# Nanobody substitutions against an ATP-cone domain-containing protein

The target is an ATP-cone domain-containing protein from Methanobacteriales.

Target sequence: MNVIKRRGFREPYEPSKIRASLEKAAIDAGYSPEEKREIIERVYETVKKKIEVEEEIKSDTIRACLLTELDRCEPYIAKSWRRFEKKYKK

Starting nanobody, numbered sequentially along the chain: EVQLVESGGGLVQAGGSLRLFCAASGFTSDDHADSWLRQAPGKRREWVALINSDDTKNYADSVKDRFTISRDNAKNTVSLQMNSLKPEDTAIYFCARYEFKEDDDGYATEEYWGQGTQVTVSS

All structures and binding outcomes here are computed from models of the interface, not measured.

## Asp105→Ile

Versus the starting design, Asp105→Ile is predicted to bind worse. In the binder's CDR3 loop, Asp105 forms salt bridges with target Lys5 and Arg6 and a hydrogen bond with Ser59. An isoleucine side chain can make none of these, a plausible cost, although the variant cannot be placed reliably.

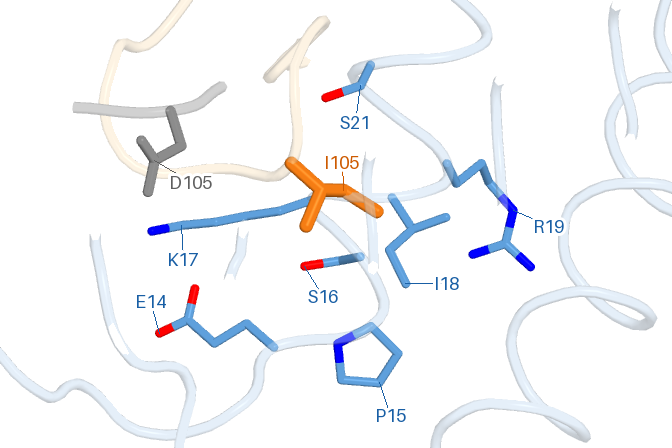
Asp105→Ile laid onto the earlier pose, with the old side chain gray, the new one orange, and target residues including Lys17 and Ile18 blue. Only one of the repeated predictions is pictured each time, with dashes for its possible hydrogen bonds; the discussion ignores those that don't recur across predictions.

## Lys101→Gln

Following Lys101→Gln, the nanobody is expected to bind less tightly than the starting design. The substitution removes a positive charge from an acidic CDR3. Lys101 has no stable target contact and the new pose is uncertain, so contacts do not explain the loss.

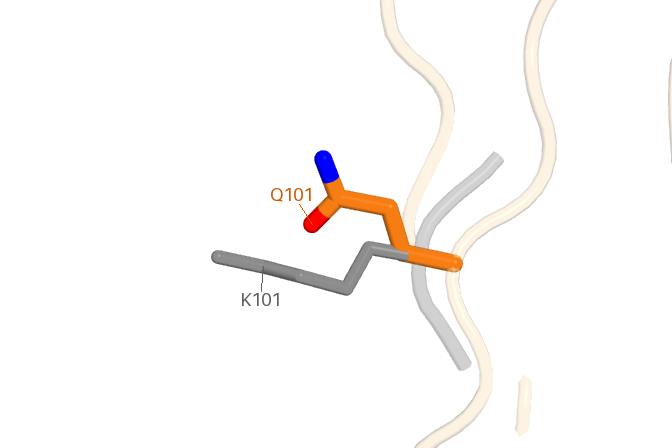
Lys101→Gln, with no target residue near enough to draw.

## Lys101→Gln/Asp105→Ile

For Lys101→Gln/Asp105→Ile, the computed verdict is unfavorable, and the starting sequence remains the working design. Neither substitution rescues the other. No dependable pose emerges, but losing the salt bridges of binder Asp105 may again contribute.

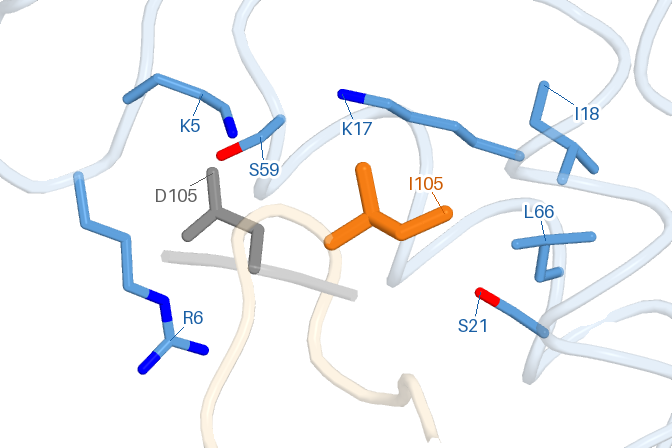
Asp105→Ile near target Lys5, Arg6 and Ser59.

## Thr56→Tyr/Asp105→Ile

Thr56→Tyr/Asp105→Ile is predicted to stabilize the complex, and the pair enters the working design. Binder Ile105 trades the aspartate's polar contacts for hydrophobic packing against target Ile62. The pose shifts: binder Asp31 gains a salt bridge to target Lys87, while framework contacts with target Glu34 and Glu35 disappear.

Since Ile105 alone is unfavorable, Tyr56 appears to matter in this combination. The contacts do not show how, as neither threonine nor tyrosine at this CDR2 position steadily touches the target.

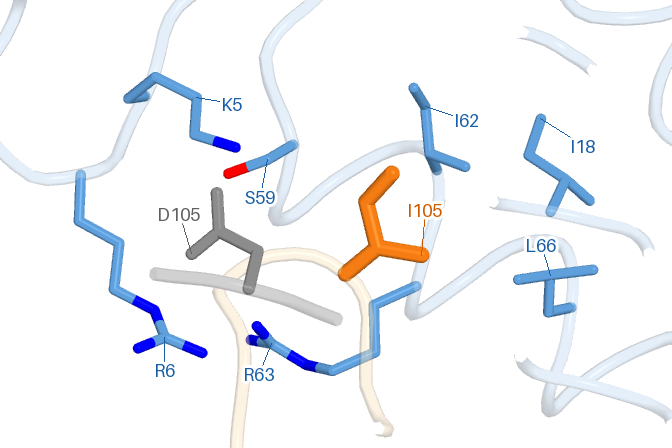
Asp105→Ile near target Ile18, Ser59 and Ile62.

## Leu50→Ile/Asp103→Leu

Versus the working design, Leu50→Ile/Asp103→Leu is predicted to bind far worse. CDR2 Leu50 only grazes target Ile27 and Tyr31, as CDR3 Asp103 does target Lys5 and Arg6. Removing an acid beside those basic residues may hurt, but the variant has no reliable pose and neither substitution is isolated.

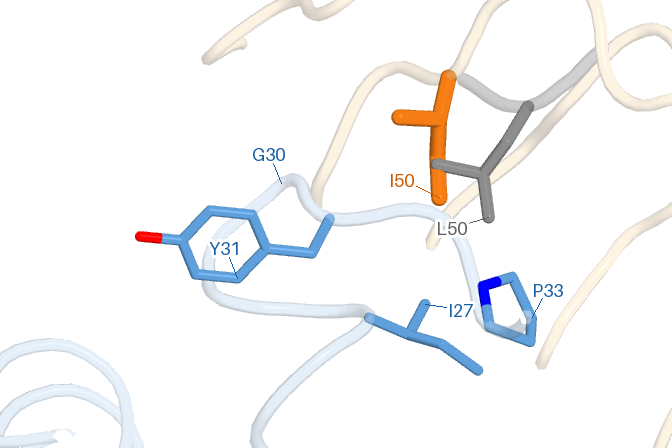
Leu50→Ile near target Ile27, Gly30 and Tyr31.

## Tyr107→Ala/Glu110→Asp

Following Tyr107→Ala/Glu110→Asp, modelled binding is much weaker. CDR3 Tyr107 lies against the target's helical residues Ser21, Lys24, Ala25, Asp28, Trp81 and Phe84, and hydrogen-bonds to Asp28. The backbone of binder Glu110 bonds to target Lys24. Alanine probably leaves the ring's site unfilled, though the pose is unresolved and Asp110 may share the blame.

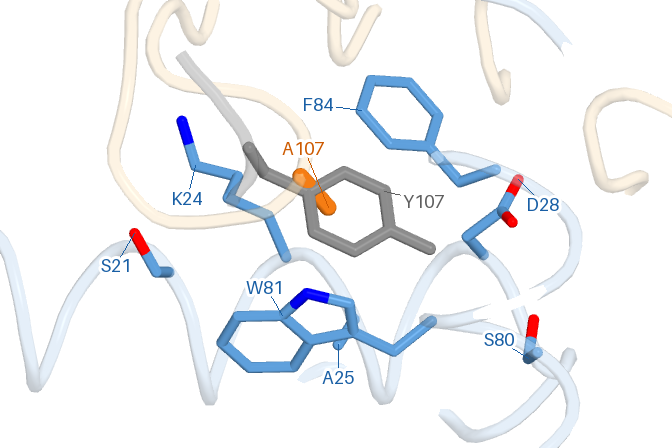
Tyr107→Ala among target Lys24, Asp28, Trp81 and Phe84.

## Thr109→Gly

For Thr109→Gly, the predicted verdict is strongly favorable, and glycine joins the working design. CDR3 Thr109 rests on target Ala20, whereas Gly109 merely brushes target Lys24. New hydrogen bonds link binder Ser53 to target Lys87 and binder Asp104 to target Ser59. Removing a branched side chain may let the loop settle, improving contacts elsewhere.

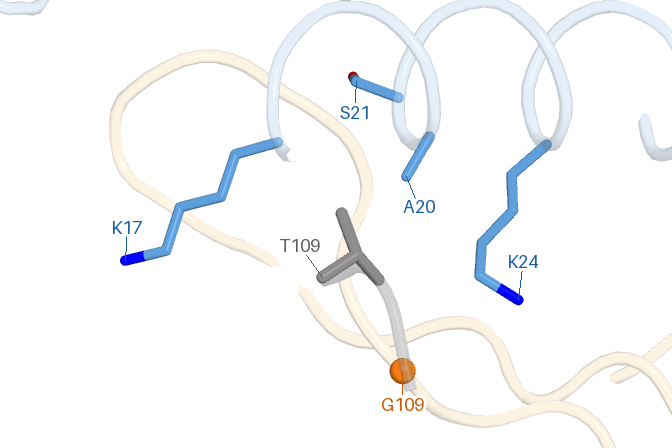
Thr109→Gly near target Ala20, Ser21 and Lys24.

## Asn52→Ile/Asp104→Glu

Asn52→Ile/Asp104→Glu greatly destabilizes the modelled complex. CDR2 Asn52 hydrogen-bonds to the backbone of target Asp28, while isoleucine instead meets target Glu23, Lys24 and Ile27. The pose shifts, and binder Asp31 loses target Lys87 and Tyr88. CDR3 Glu104 keeps the aspartate's contacts with target Lys5, Arg6 and Ser59, which points toward position 52 without proving it responsible.

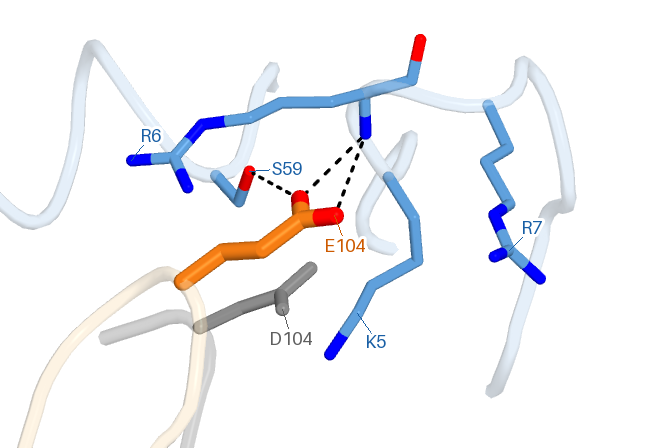
Asp104→Glu near target Lys5, Arg6 and Ser59.

## Asn52→Asp

Against the working design, Asn52→Asp is predicted to bind far worse. Aspartate has asparagine's shape but cannot donate a hydrogen bond to the backbone of target Asp28, and it brings a negative charge near that acid. With no trustworthy pose, both explanations remain inferences.

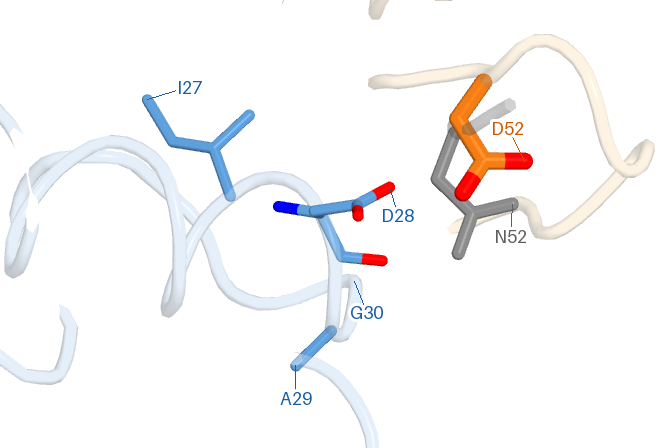
Asn52→Asp laid onto the earlier pose, near target Asp28 and Gly30.

## Tyr56→Ile/Glu102→Pro

Following Tyr56→Ile/Glu102→Pro, expected binding is about as tight as in the working design, which is kept. Binder position 56 exchanges packing on target Gly30 for a glancing contact with Tyr76. CDR3 Pro102 gives up glutamate's salt bridge to target Arg6, keeps Tyr88 and adds Phe84. The gains and losses may roughly cancel.

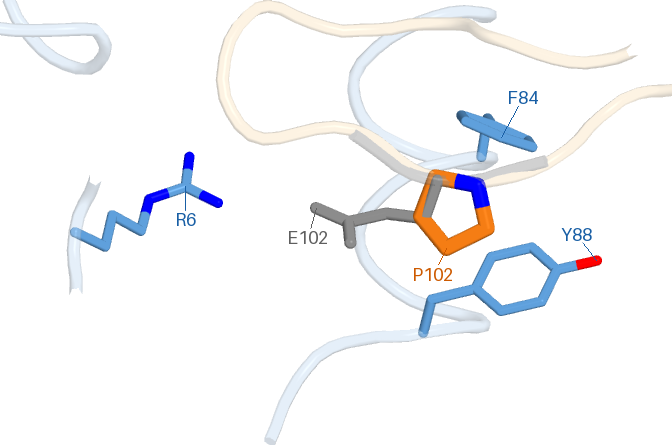
Glu102→Pro near target Arg6, Phe84 and Tyr88.

## Glu102→Pro

For Glu102→Pro alone, the computed verdict is neutral, and it is not carried forward. Proline again lies against target Phe84 and Tyr88, and this nonpolar contact may offset the lost salt bridge. Comparison with the previous variant suggests that binder position 56 tolerates isoleucine here.

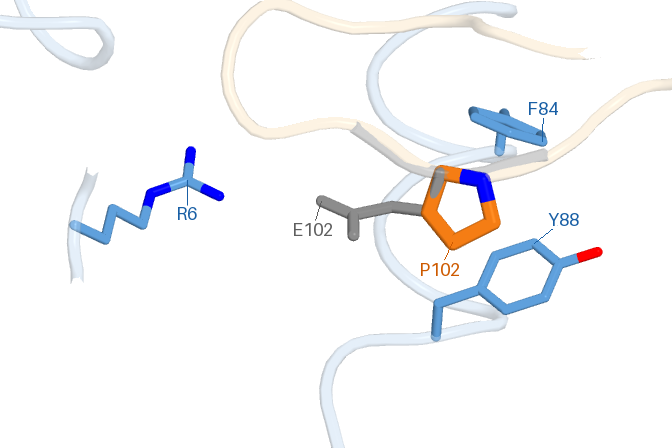
Glu102→Pro alone, beside target Arg6, Phe84 and Tyr88.

## Phe100→Glu/Glu102→Phe

Phe100→Glu/Glu102→Phe is predicted to destabilize the complex. CDR3 Phe100 covers target Lys24, Ile27 and Asp28; glutamate loses the first two and sets a like charge beside Asp28. Binder Phe102 reaches target Phe84, Glu85 and Tyr88 but forfeits the Arg6 salt bridge. Repulsion and lost packing plausibly outweigh the new aromatic contacts.

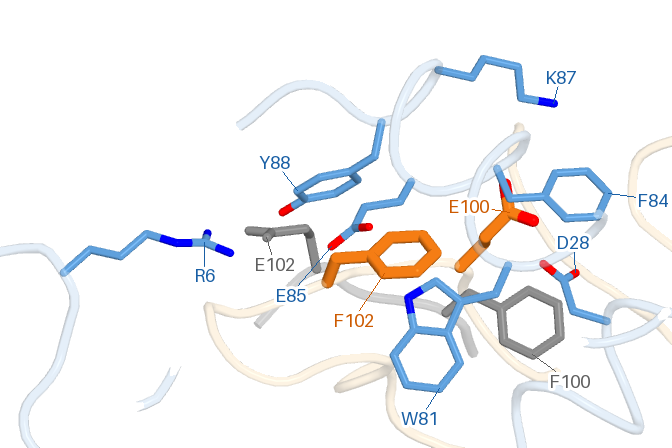
Phe100→Glu/Glu102→Phe near target Arg6, Asp28, Phe84 and Tyr88.

## Tyr107→Asn

Versus the working design, Tyr107→Asn is expected to bind far worse. Asparagine retains backbone bonding to target Ser21 and contact with Lys24 and Phe84, but loses Ala25, Trp81 and the hydrogen bond to Asp28. A short polar side chain seems unable to fill this site.

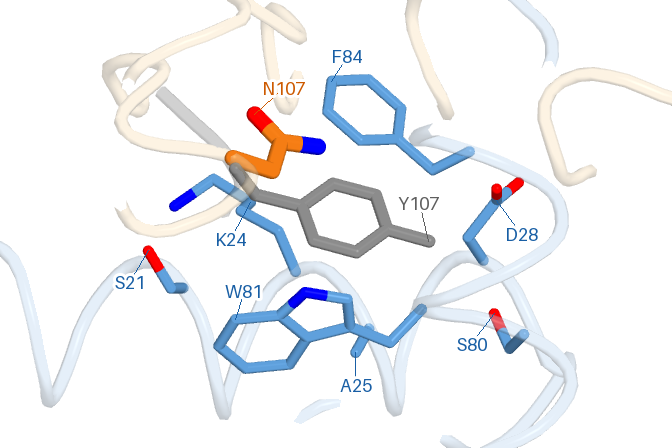
Tyr107→Asn among target Ser21, Ala25, Asp28 and Trp81.

## Gly106→Trp/Tyr107→Leu

Following Gly106→Trp/Tyr107→Leu, predicted binding is much weaker. CDR3 Gly106 skims target Ser21, Trp81 and Phe84, whereas tryptophan contacts target Lys17, Ile18 and Ile62 and hydrogen-bonds to Glu11. Binder Leu107 preserves most of tyrosine's packing but loses target Asp28. That loss, or loop distortion by the bulky tryptophan, may outweigh the added contacts.

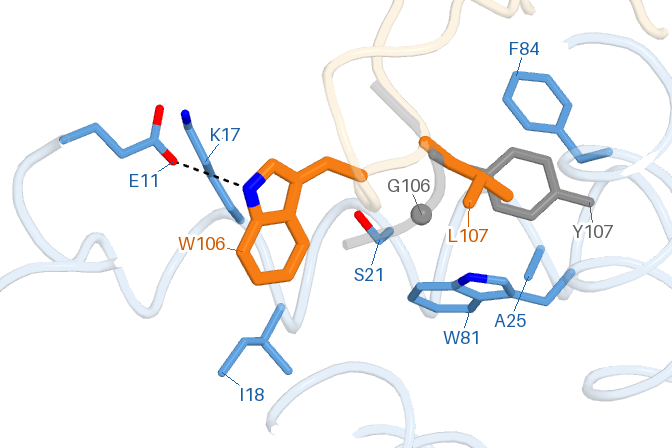
Gly106→Trp/Tyr107→Leu near target Glu11, Lys17, Ile18 and Trp81.

## Tyr98→Arg/Tyr107→Leu

For Tyr98→Arg/Tyr107→Leu, the modelled verdict is strongly unfavorable. CDR3 Tyr98 leans on target Ile27, a hydrophobic partner probably less suited to arginine, and binder position 107 again loses its ring and hydroxyl. The pose is uncertain, and the two effects cannot be separated.

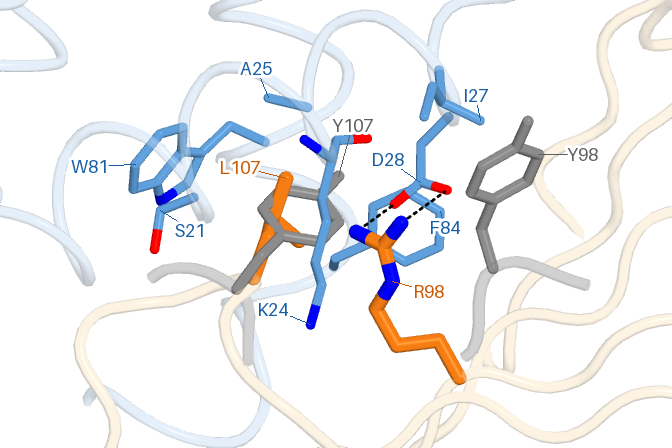
Tyr98→Arg/Tyr107→Leu near target Lys24, Ile27, Asp28 and Phe84.

## Glu111→Leu

Glu111→Leu leaves the predicted stability of the complex about unchanged and is not adopted. CDR3 Glu111 sits near the like charge of target Glu23, while leucine makes no lasting contact. The repulsion may be weak, or its relief offset by the lost backbone bond from binder Glu99 to target Lys24.

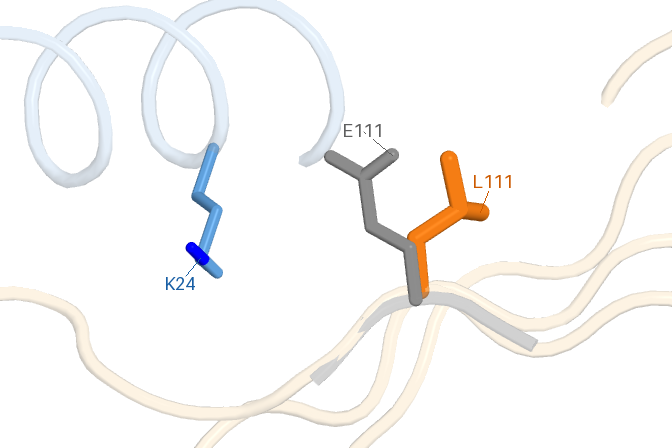
Glu111→Leu near target Lys24.

## Phe100→Tyr

Against the working design, Phe100→Tyr is predicted to bind far worse. Tyrosine hydrogen-bonds to the target backbone at Lys24 and Asp28 and touches Phe84, but leaves Ile27. Bonds from binder Ser53 to target Lys87 and binder Glu99 to target Lys24 also vanish. Accommodating the hydroxyl may cost more than its new bonds return.

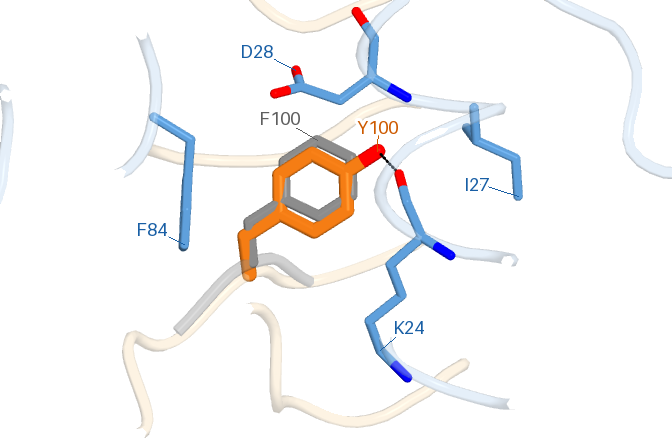
Phe100→Tyr among target Lys24, Ile27, Asp28 and Phe84.

## Gly109→Ile

Following Gly109→Ile, the nanobody is expected to bind much less tightly. Glycine lightly touches target Lys24, and the isoleucine variant has no dependable pose. Threonine also fares far worse than glycine, suggesting that branched side chains here crowd the target helix or restrict the binder loop.

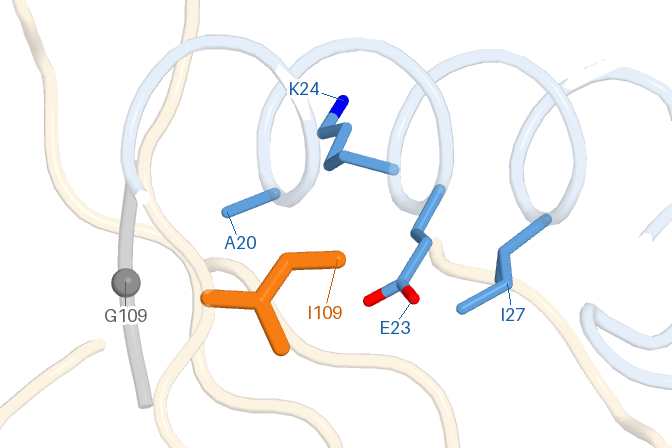
Gly109→Ile near target Ala20, Glu23, Lys24 and Ile27.

## Final design and target preferences

The best design carries Thr56→Tyr/Asp105→Ile/Thr109→Gly. It is predicted to bind far better than the start, with a confidently modelled interface.

Final sequence: EVQLVESGGGLVQAGGSLRLFCAASGFTSDDHADSWLRQAPGKRREWVALINSDDYKNYADSVKDRFTISRDNAKNTVSLQMNSLKPEDTAIYFCARYEFKEDDIGYAGEEYWGQGTQVTVSS

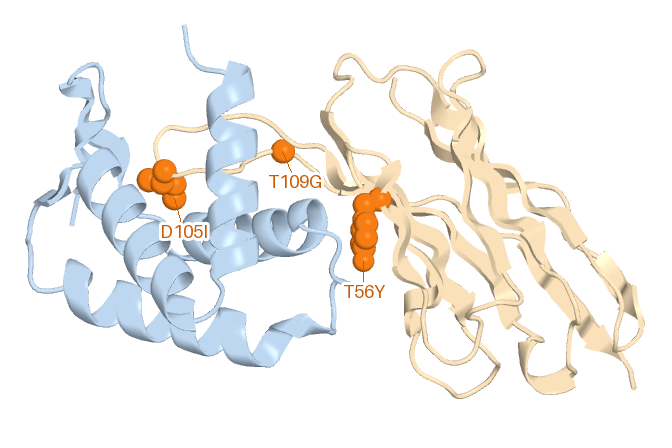
The final complex, with the target pale blue, the binder pale orange and side chains that differ from the start as orange spheres.

The predictions favor an interface carried by CDR3. Binder Tyr107 supplies a ring against target Ala25, Trp81 and Phe84 and a hydroxyl for Asp28. Binder Phe100 supplies a nonpolar ring against target Lys24 and Ile27, and position 109 does best as glycine. Binder Ile105 ends up against target Ile18 and Ile62, though its introduction is favored only alongside Tyr56.

Around this core, the favored design keeps a neutral hydrogen-bond donor at binder position 52 and pairs binder Asp31, Asp54 and Asp103 with target Lys87, Arg83 and Lys5, respectively. Binder positions 56, 102 and 111 tolerate some change. The predictions argue against acids at binder positions 52 and 100 beside target Asp28, a hydroxyl on Phe100, smaller replacements for Tyr107, and branched side chains at 109.